Fitting a minibinder to a DUF4440 domain-containing protein

A site that mixes oily and charged side chains poses a chemical problem: covering nonpolar surface tends to favor association, but polar groups stripped of water need new partners. The DUF4440 domain-containing protein from Actinomycetes presented such a site to a 67-residue minibinder. Every structure and outcome described here was computed, and none was measured.

Target sequence: MSTTHPDDAEIRSVYAEYLAGWNARSGARISAVLTDDGDVIGFDGSAAHGRLQIAADMRRLFADHQTPAYVGVVRSVRTVAEDVAVVHAVAGMVDVGSDRLDPALHAVHTAVVVKDGRRWKISVLTATPARYHGRPAAVAALTAELEAAR

Starting binder: MSLEDYRSPEEALYAYGELLKRRGRNPESVKIALRFIPSPRYALRVLADAVKKGLITPEEVAELFRR

This is the structural model for those sequences.
């Protein structure tokens, strides 16, 4: 296991900025933290590929639809190499027109982040649905964790 | 009557995207929504909004739920 990376705060900040870009409904802010060839793999297993295409996708989404807001909690940052780290986070979304998290949107985010020149960026972000089949107490605990971070 | 004869809300939303394409409209924002916000509740909201906007009728929505 690696020790805390010297850039730990910047690495955590890159993930937080991705969520902030979504909450601001800003494709530009979202894409600014992605590598040029970055991937975002969605809940349905499909992938959006490339910083510029993801920016365009997000602009279209935000133009056409109301969107729920993210809440995220980074659980760990694992150093893989000097210029590569893995962020493990939990995330949930506050439903449109509500003050409530939607447990159906709870996820574990895994983000591979790389140092691209002088700045850390997301190379891959993937969302695993956090359903905890048959375990409502685990869902409630995750909801409480996310609520505490609001 | 069987649950296998009906689509889930997310499947119905995907079918709505295909209907848009057949009608010469752009389905892309629906596909992007399914990638990033795949909850049954959100899918129903998008379909309900489409009805409010006059893009589809309630009868058409009901048909999207049938396989």
């Amino acid at each position: 296991m690696s020790t805390t990376h010297p850039d730990d705060a910047e690495i955590r900040s890159v993930y937080a900025e991705y969520l902030a870009g979504w909450n601001a409904r800003s494709g530009a802010r979202i894409s600014a933290v992605l590598t040029d060839d970055g991937d975002v793999i969605g809940f349905d297993g499909s992938a959006a590929h490339g910083r510029l295409q993801i920016a365009a996708d997000m602009r279209r989404l935000f133009a056409d639809h109301q969107t729920p807001a993210y809440v995220g909690v980074v659980r760990s940052v694992r150093t893989v190499a000097e210029d590569v780290a893995v962020v493990h986070a939990v995330a949930g979304m506050v439903d449109v027109g509500s003050d409530r998290l939607d447990p159906a949107l709870h996820a574990v985010h895994t983000a591979v982040v790389v140092k691209d020149g002088r700045r850390w960026k997301i190379s891959v972000l993937t969302a695993t649905p956090a359903r905890y089949h048959g375990r409502p107490a685990a869902v409630a605990a995750l909801t409480a964790e996310l609520e505490a971070a609001r | 009557m069987s649950l296998e004869d009906y689509r889930s809300p997310e499947e119905a939303l995907y079918a709505y995207g295909e209907l848009l394409k057949r009608r010469g409209r752009n389905p892309e924002s629906v596909k992007i929504a399914l990638r990033f916000i795949p909850s049954p509740r959100y899918a129903l909201r998008v379909l309900a909004d489409a009805v409010k906007k006059g893009l589809i009728t309630p009868e058409e929505v009901a048909e999207l739920f049938r396989r």

The binder met the target through its second helix, its third helix and the loop between them. Each candidate was made from the best design so far and compared with it.

The first candidate combined L34->Q in the second helix with I37->E in the loop. Binder L34 only grazed target D44, while I37 lay against target W22, T67, P68 and L105. Predicted affinity fell sharply, and both were dropped. E37 lost target L105, and binder Y42 lost target Q66 and P68. A charge in nonpolar surroundings was the likelier cause, although neither substitution was tested alone.

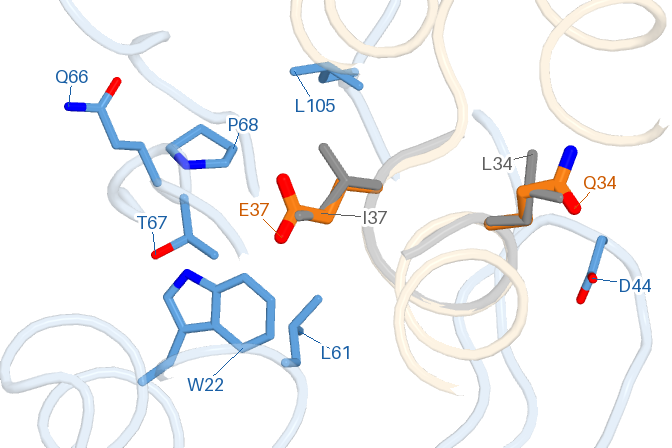
I37->E and L34->Q near target W22, D44, P68 and L105, with old side chains gray, new ones orange and target residues blue. Here and below, any dashes link polar atoms that lie close in one sampled model; only those that persist from model to model count as bonds in the text.

R41->A shortened a third-helix arginine that brushed target D95 and D102. The candidate scored level with the starting design, so R41 stayed. Alanine still skimmed D102, and binder R45 traded target V96 for Q66, suggesting that small gains and losses balanced.

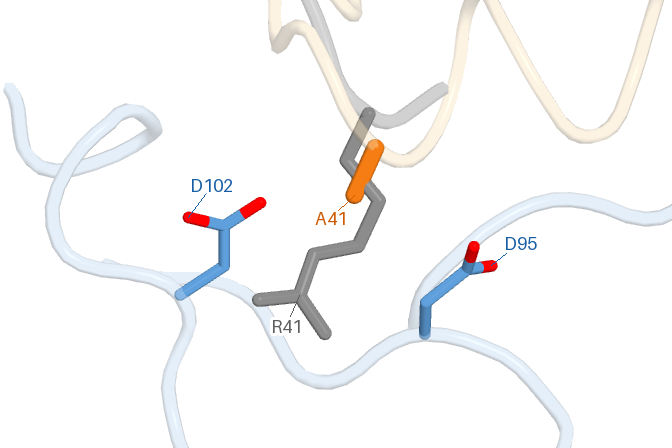
R41->A beside target D95 and D102.

S29->N altered a second-helix serine that touched target R60 and hydrogen-bonded to D64 and H65. The substitution was computed to be unfavorable. Asparagine kept the bond to D64 but lost those to H65, probably because its longer side chain fitted the spacing less well.

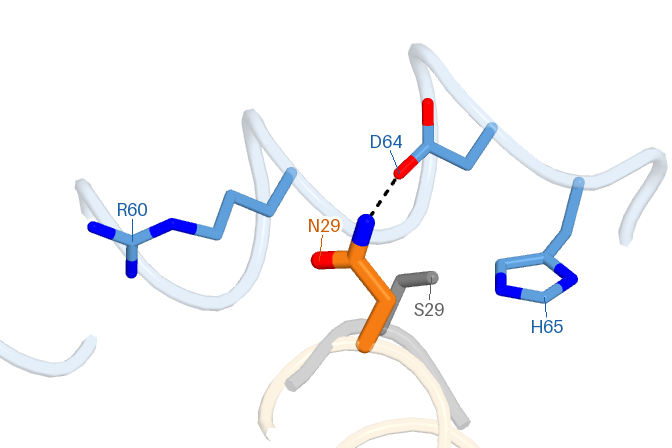
S29->N with target R60, D64 and H65.

I37->W enlarged the loop residue nestled among target W22, T67, P68 and L105. The modelled interaction got weaker. Tryptophan also reached target L61 and M93, but binder R45 lost its hold on target V96. The bulky ring may have gained its contacts at the expense of the surrounding fit.

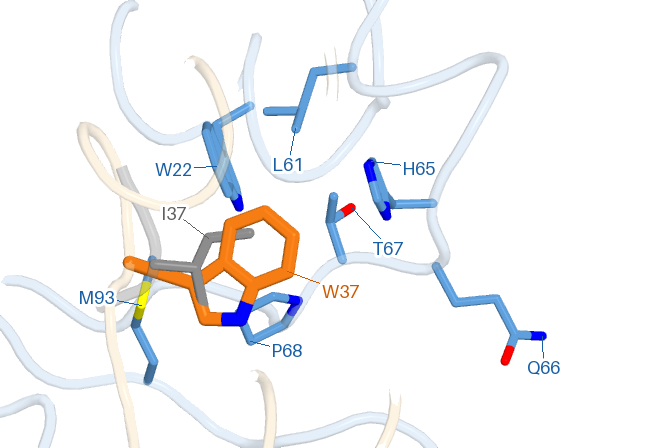
I37->W among target W22, L61, T67, P68 and M93.

R35->L replaced a second-helix arginine that formed a salt bridge with target D57, hydrogen-bonded to S46 and the F43 backbone, and rested on A47 and A48. This candidate scored far below the starting design. Leucine kept the backbone bond and lay against target G42, S46, A47 and A48, but nonpolar contact apparently could not replace arginine's polar bonds.

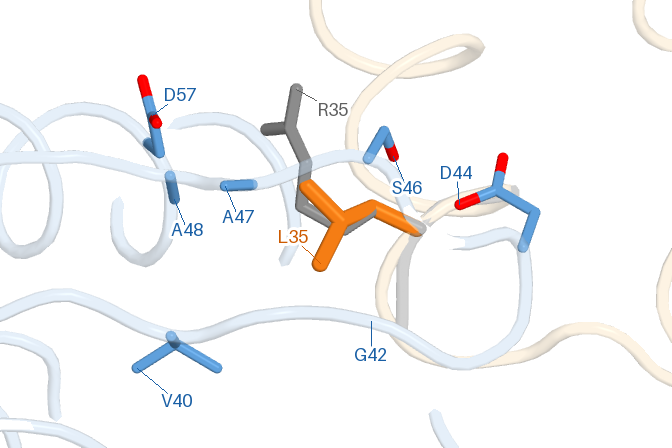
R35->L with target G42, S46, A47, A48 and D57.

P38->G removed a loop proline that leaned on target F43. Predicted affinity rose, making this the best design so far. The glycine backbone hydrogen-bonded to target R131, while binder S39 gained contact with target A104 and binder R35 settled against target S46. Glycine allows backbone angles that proline forbids, which may have let the loop seat better.

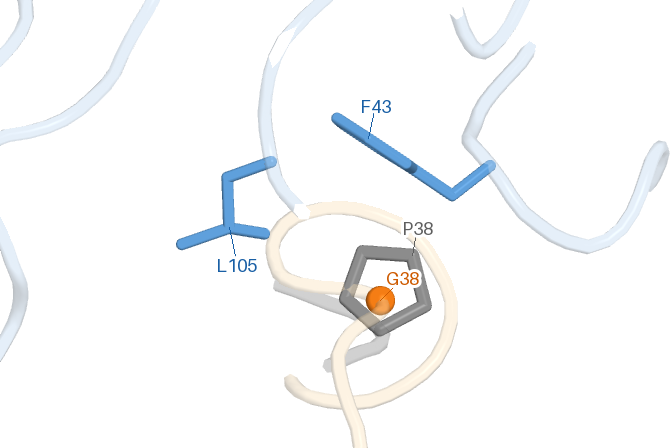
P38->G near target F43 and L105.

With G38 carried forward, A33->G removed a second-helix methyl group that scarcely reached target L61. It was predicted to destabilize the complex and was discarded. The faint contact persisted, but binder S29 lost its backbone bond to target H65, and binder S39 lost target D102 and A104. Within a helix, glycine's flexibility probably loosened the support for other contacts.

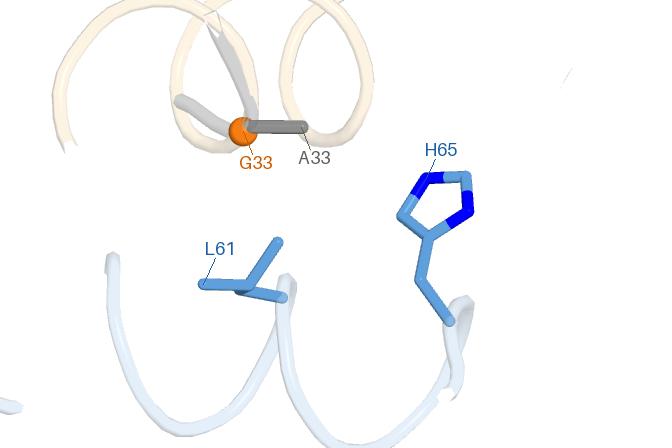
A33->G near target L61 and H65.

The next candidate paired R35->K with R41->Y, replacing arginines that at this stage formed salt bridges with target D57 and D95, respectively. The modelled interaction got much weaker. Both bridges disappeared: K35 hydrogen-bonded to the backbone of target A47, and Y41 merely grazed target D102. This result alone could not apportion the loss.

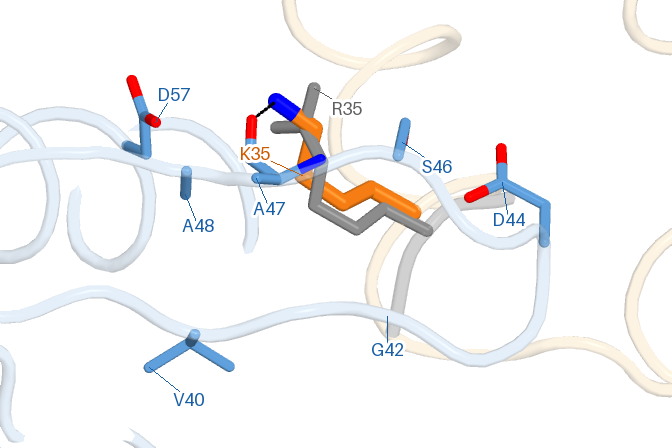
R35->K, from the paired substitutions, near target S46, A47, A48 and D57.

R35->K was then made alone, again replacing the side chain bonded to target S46 and D57. It scored below the best design so far, though less severely than the pair, implying that R41->Y had added to that loss. Lysine bonded to the target A47 backbone but reproduced neither side-chain bond. Positive charge seemed insufficient without arginine's reach and branched hydrogen-bonding tip.

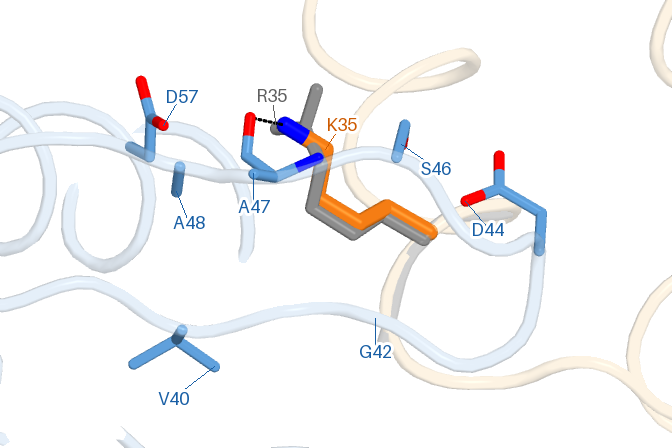
R35->K alone, near target S46, A47, A48 and D57.

L3->E placed an acid near the binder's amino terminus, where leucine had no lasting contact with the target. It was computed to be favorable and was carried forward. Glutamate made no lasting contact either, while binder R35 lost its bridge to target D57 and binder V46 left target H65. These contacts did not explain the gain.

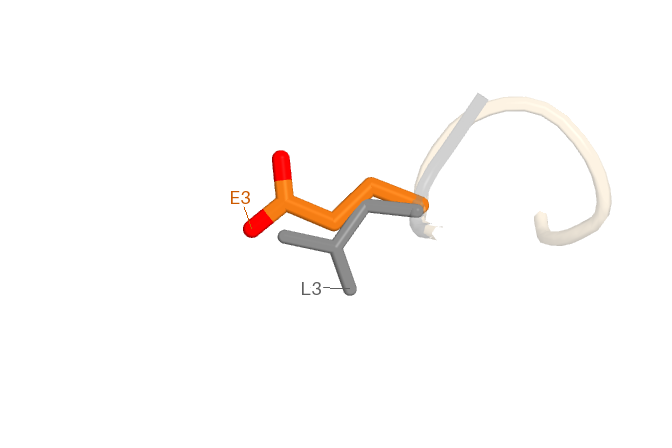
L3->E, with no target residue close enough to draw.

E28->D shortened a second-helix acid that lightly touched target R60. Predicted affinity was essentially unchanged, and E28 was retained. Aspartate offered the same charge and similarly faint contact, which probably made the two interchangeable here.

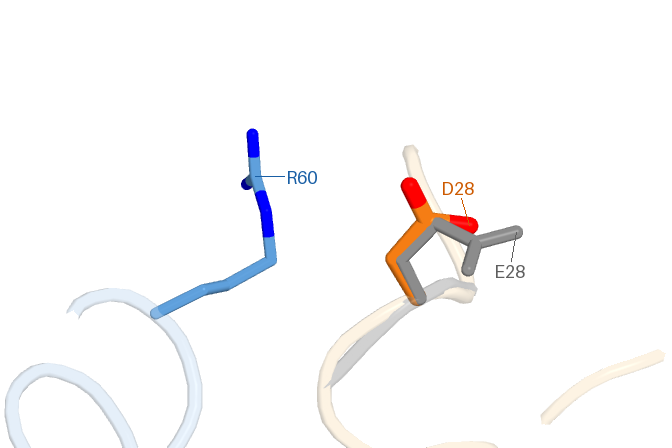
E28->D beside target R60.

Y42->F removed the hydroxyl from a third-helix tyrosine that hydrogen-bonded to the backbone of target Q66 and covered P68 and V96. Predicted affinity fell. Phenylalanine touched target H65 and P68 but could not make that bond, and binder R45 and K53 lost their bonds to target V96 and D64, respectively. The hydroxyl likely helped position this helix.

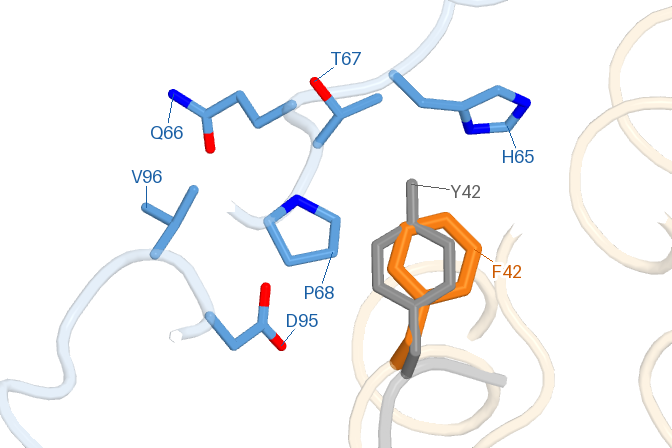
Y42->F with target H65, Q66, P68 and V96.

K31->F and F36->Y came together in the second helix. Binder K31 had no persistent target partner, whereas F36 sat against target W22, V40 and M58. The pair was predicted to stabilize the complex, and both were kept. F31 remained out of steady contact, Y36 kept the same neighbors, and binder R35 regained its bridge to target D57. That bridge may have helped, but neither substitution could be credited individually.

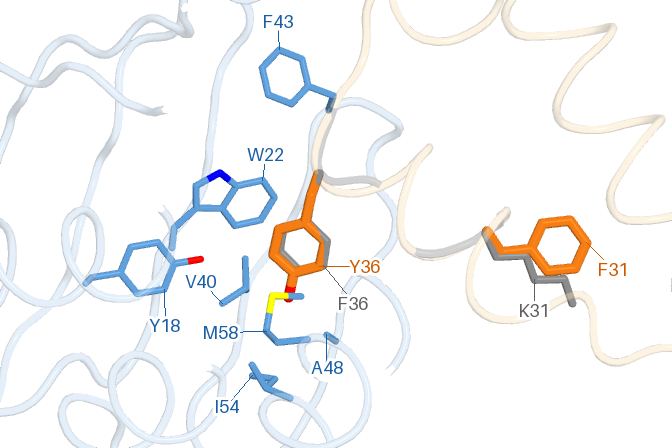
F36->Y and K31->F, with target residues including Y18, W22, V40 and M58.

N26->Y changed a loop asparagine that just reached target R60. The candidate scored below the best design so far. Tyrosine found no lasting partner and the other contacts were unchanged, leaving the cause unclear.

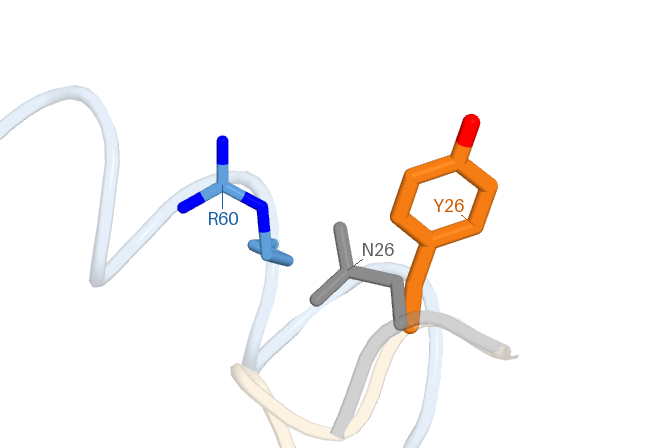
N26->Y near target R60.

Another candidate combined I32->W with Y42->D. Binder I32, in the second helix, fitted against target D57, R60 and L61, while Y42 engaged target Q66, P68 and V96. The combination was computed to be strongly unfavorable. W32 lost L61, D42 kept only a glancing contact with Q66, and binder R35 lost its bridge to D57. Crowding at one position and a missing ring at the other could both have contributed.

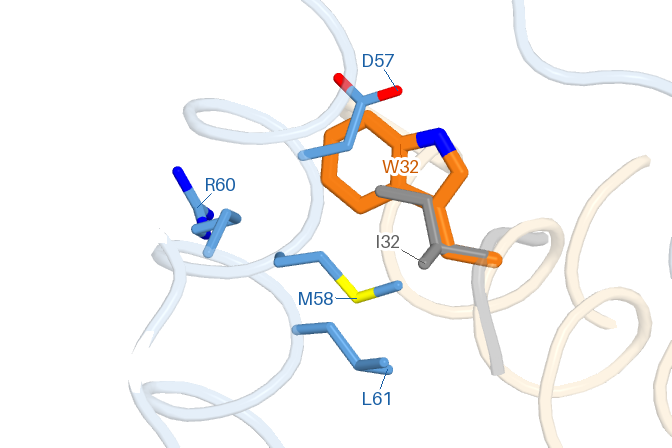
I32->W among target D57, M58, R60 and L61.

R35->Y put an aromatic ring in place of the arginine that bonded to target S46 and D57 and lay along A47 and A48. Predicted affinity fell steeply. Tyrosine retained only the backbone bond to target F43 and some packing against S46. Like leucine and lysine, it apparently lacked the required combination of shape and polar groups.

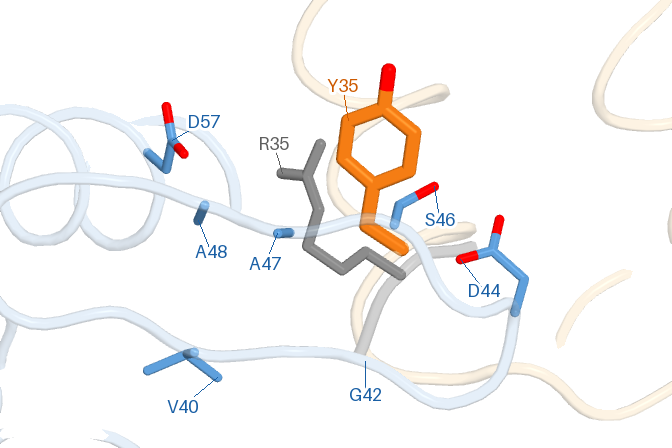
R35->Y with target S46, A47, A48 and D57.

The best design overall carried L3->E, K31->F, F36->Y and P38->G. It scored far above the starting design, and its interface was predicted with confidence.

Final binder: MSEEDYRSPEEALYAYGELLKRRGRNPESVFIALRYIGSPRYALRVLADAVKKGLITPEEVAELFRR

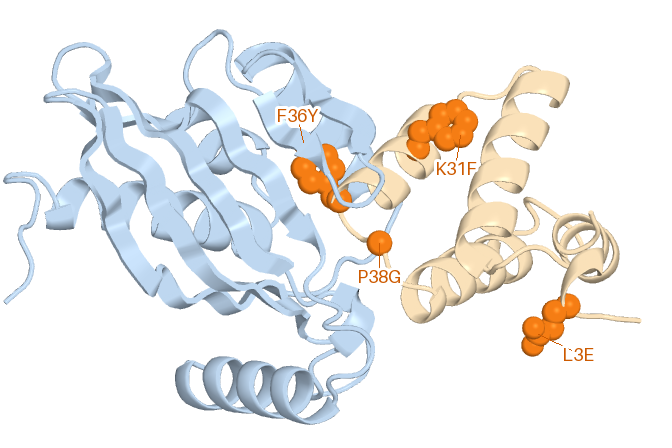
The whole final complex, with the target pale blue, the binder pale orange and side chains that differ from the start as orange spheres.

The predictions favored a binder with a nonpolar center and well-placed polar groups around it. The center comprised an aromatic ring at binder position 36, against target W22, V40 and M58, and isoleucines at 32 and 37, against target L61 and the W22/P68/L105 patch, respectively. Around it, they favored serine at 29 for target D64 and H65, arginine at 35 for target S46 and D57, glycine at 38 for a backbone bond to target R131, and tyrosine at 42 for the target Q66 backbone. Binder S39 paired with target D102, and binder R41 and R45 with target D95.

The predictions argued against replacing binder R35, even with lysine, and against asparagine at 29, glycine at 33, tryptophan at 37, tyrosine at 26 or losing the hydroxyl at 42. Acids at 37 or 42, tryptophan at 32 and tyrosine at 41 also looked best avoided, although each was tried only alongside another substitution.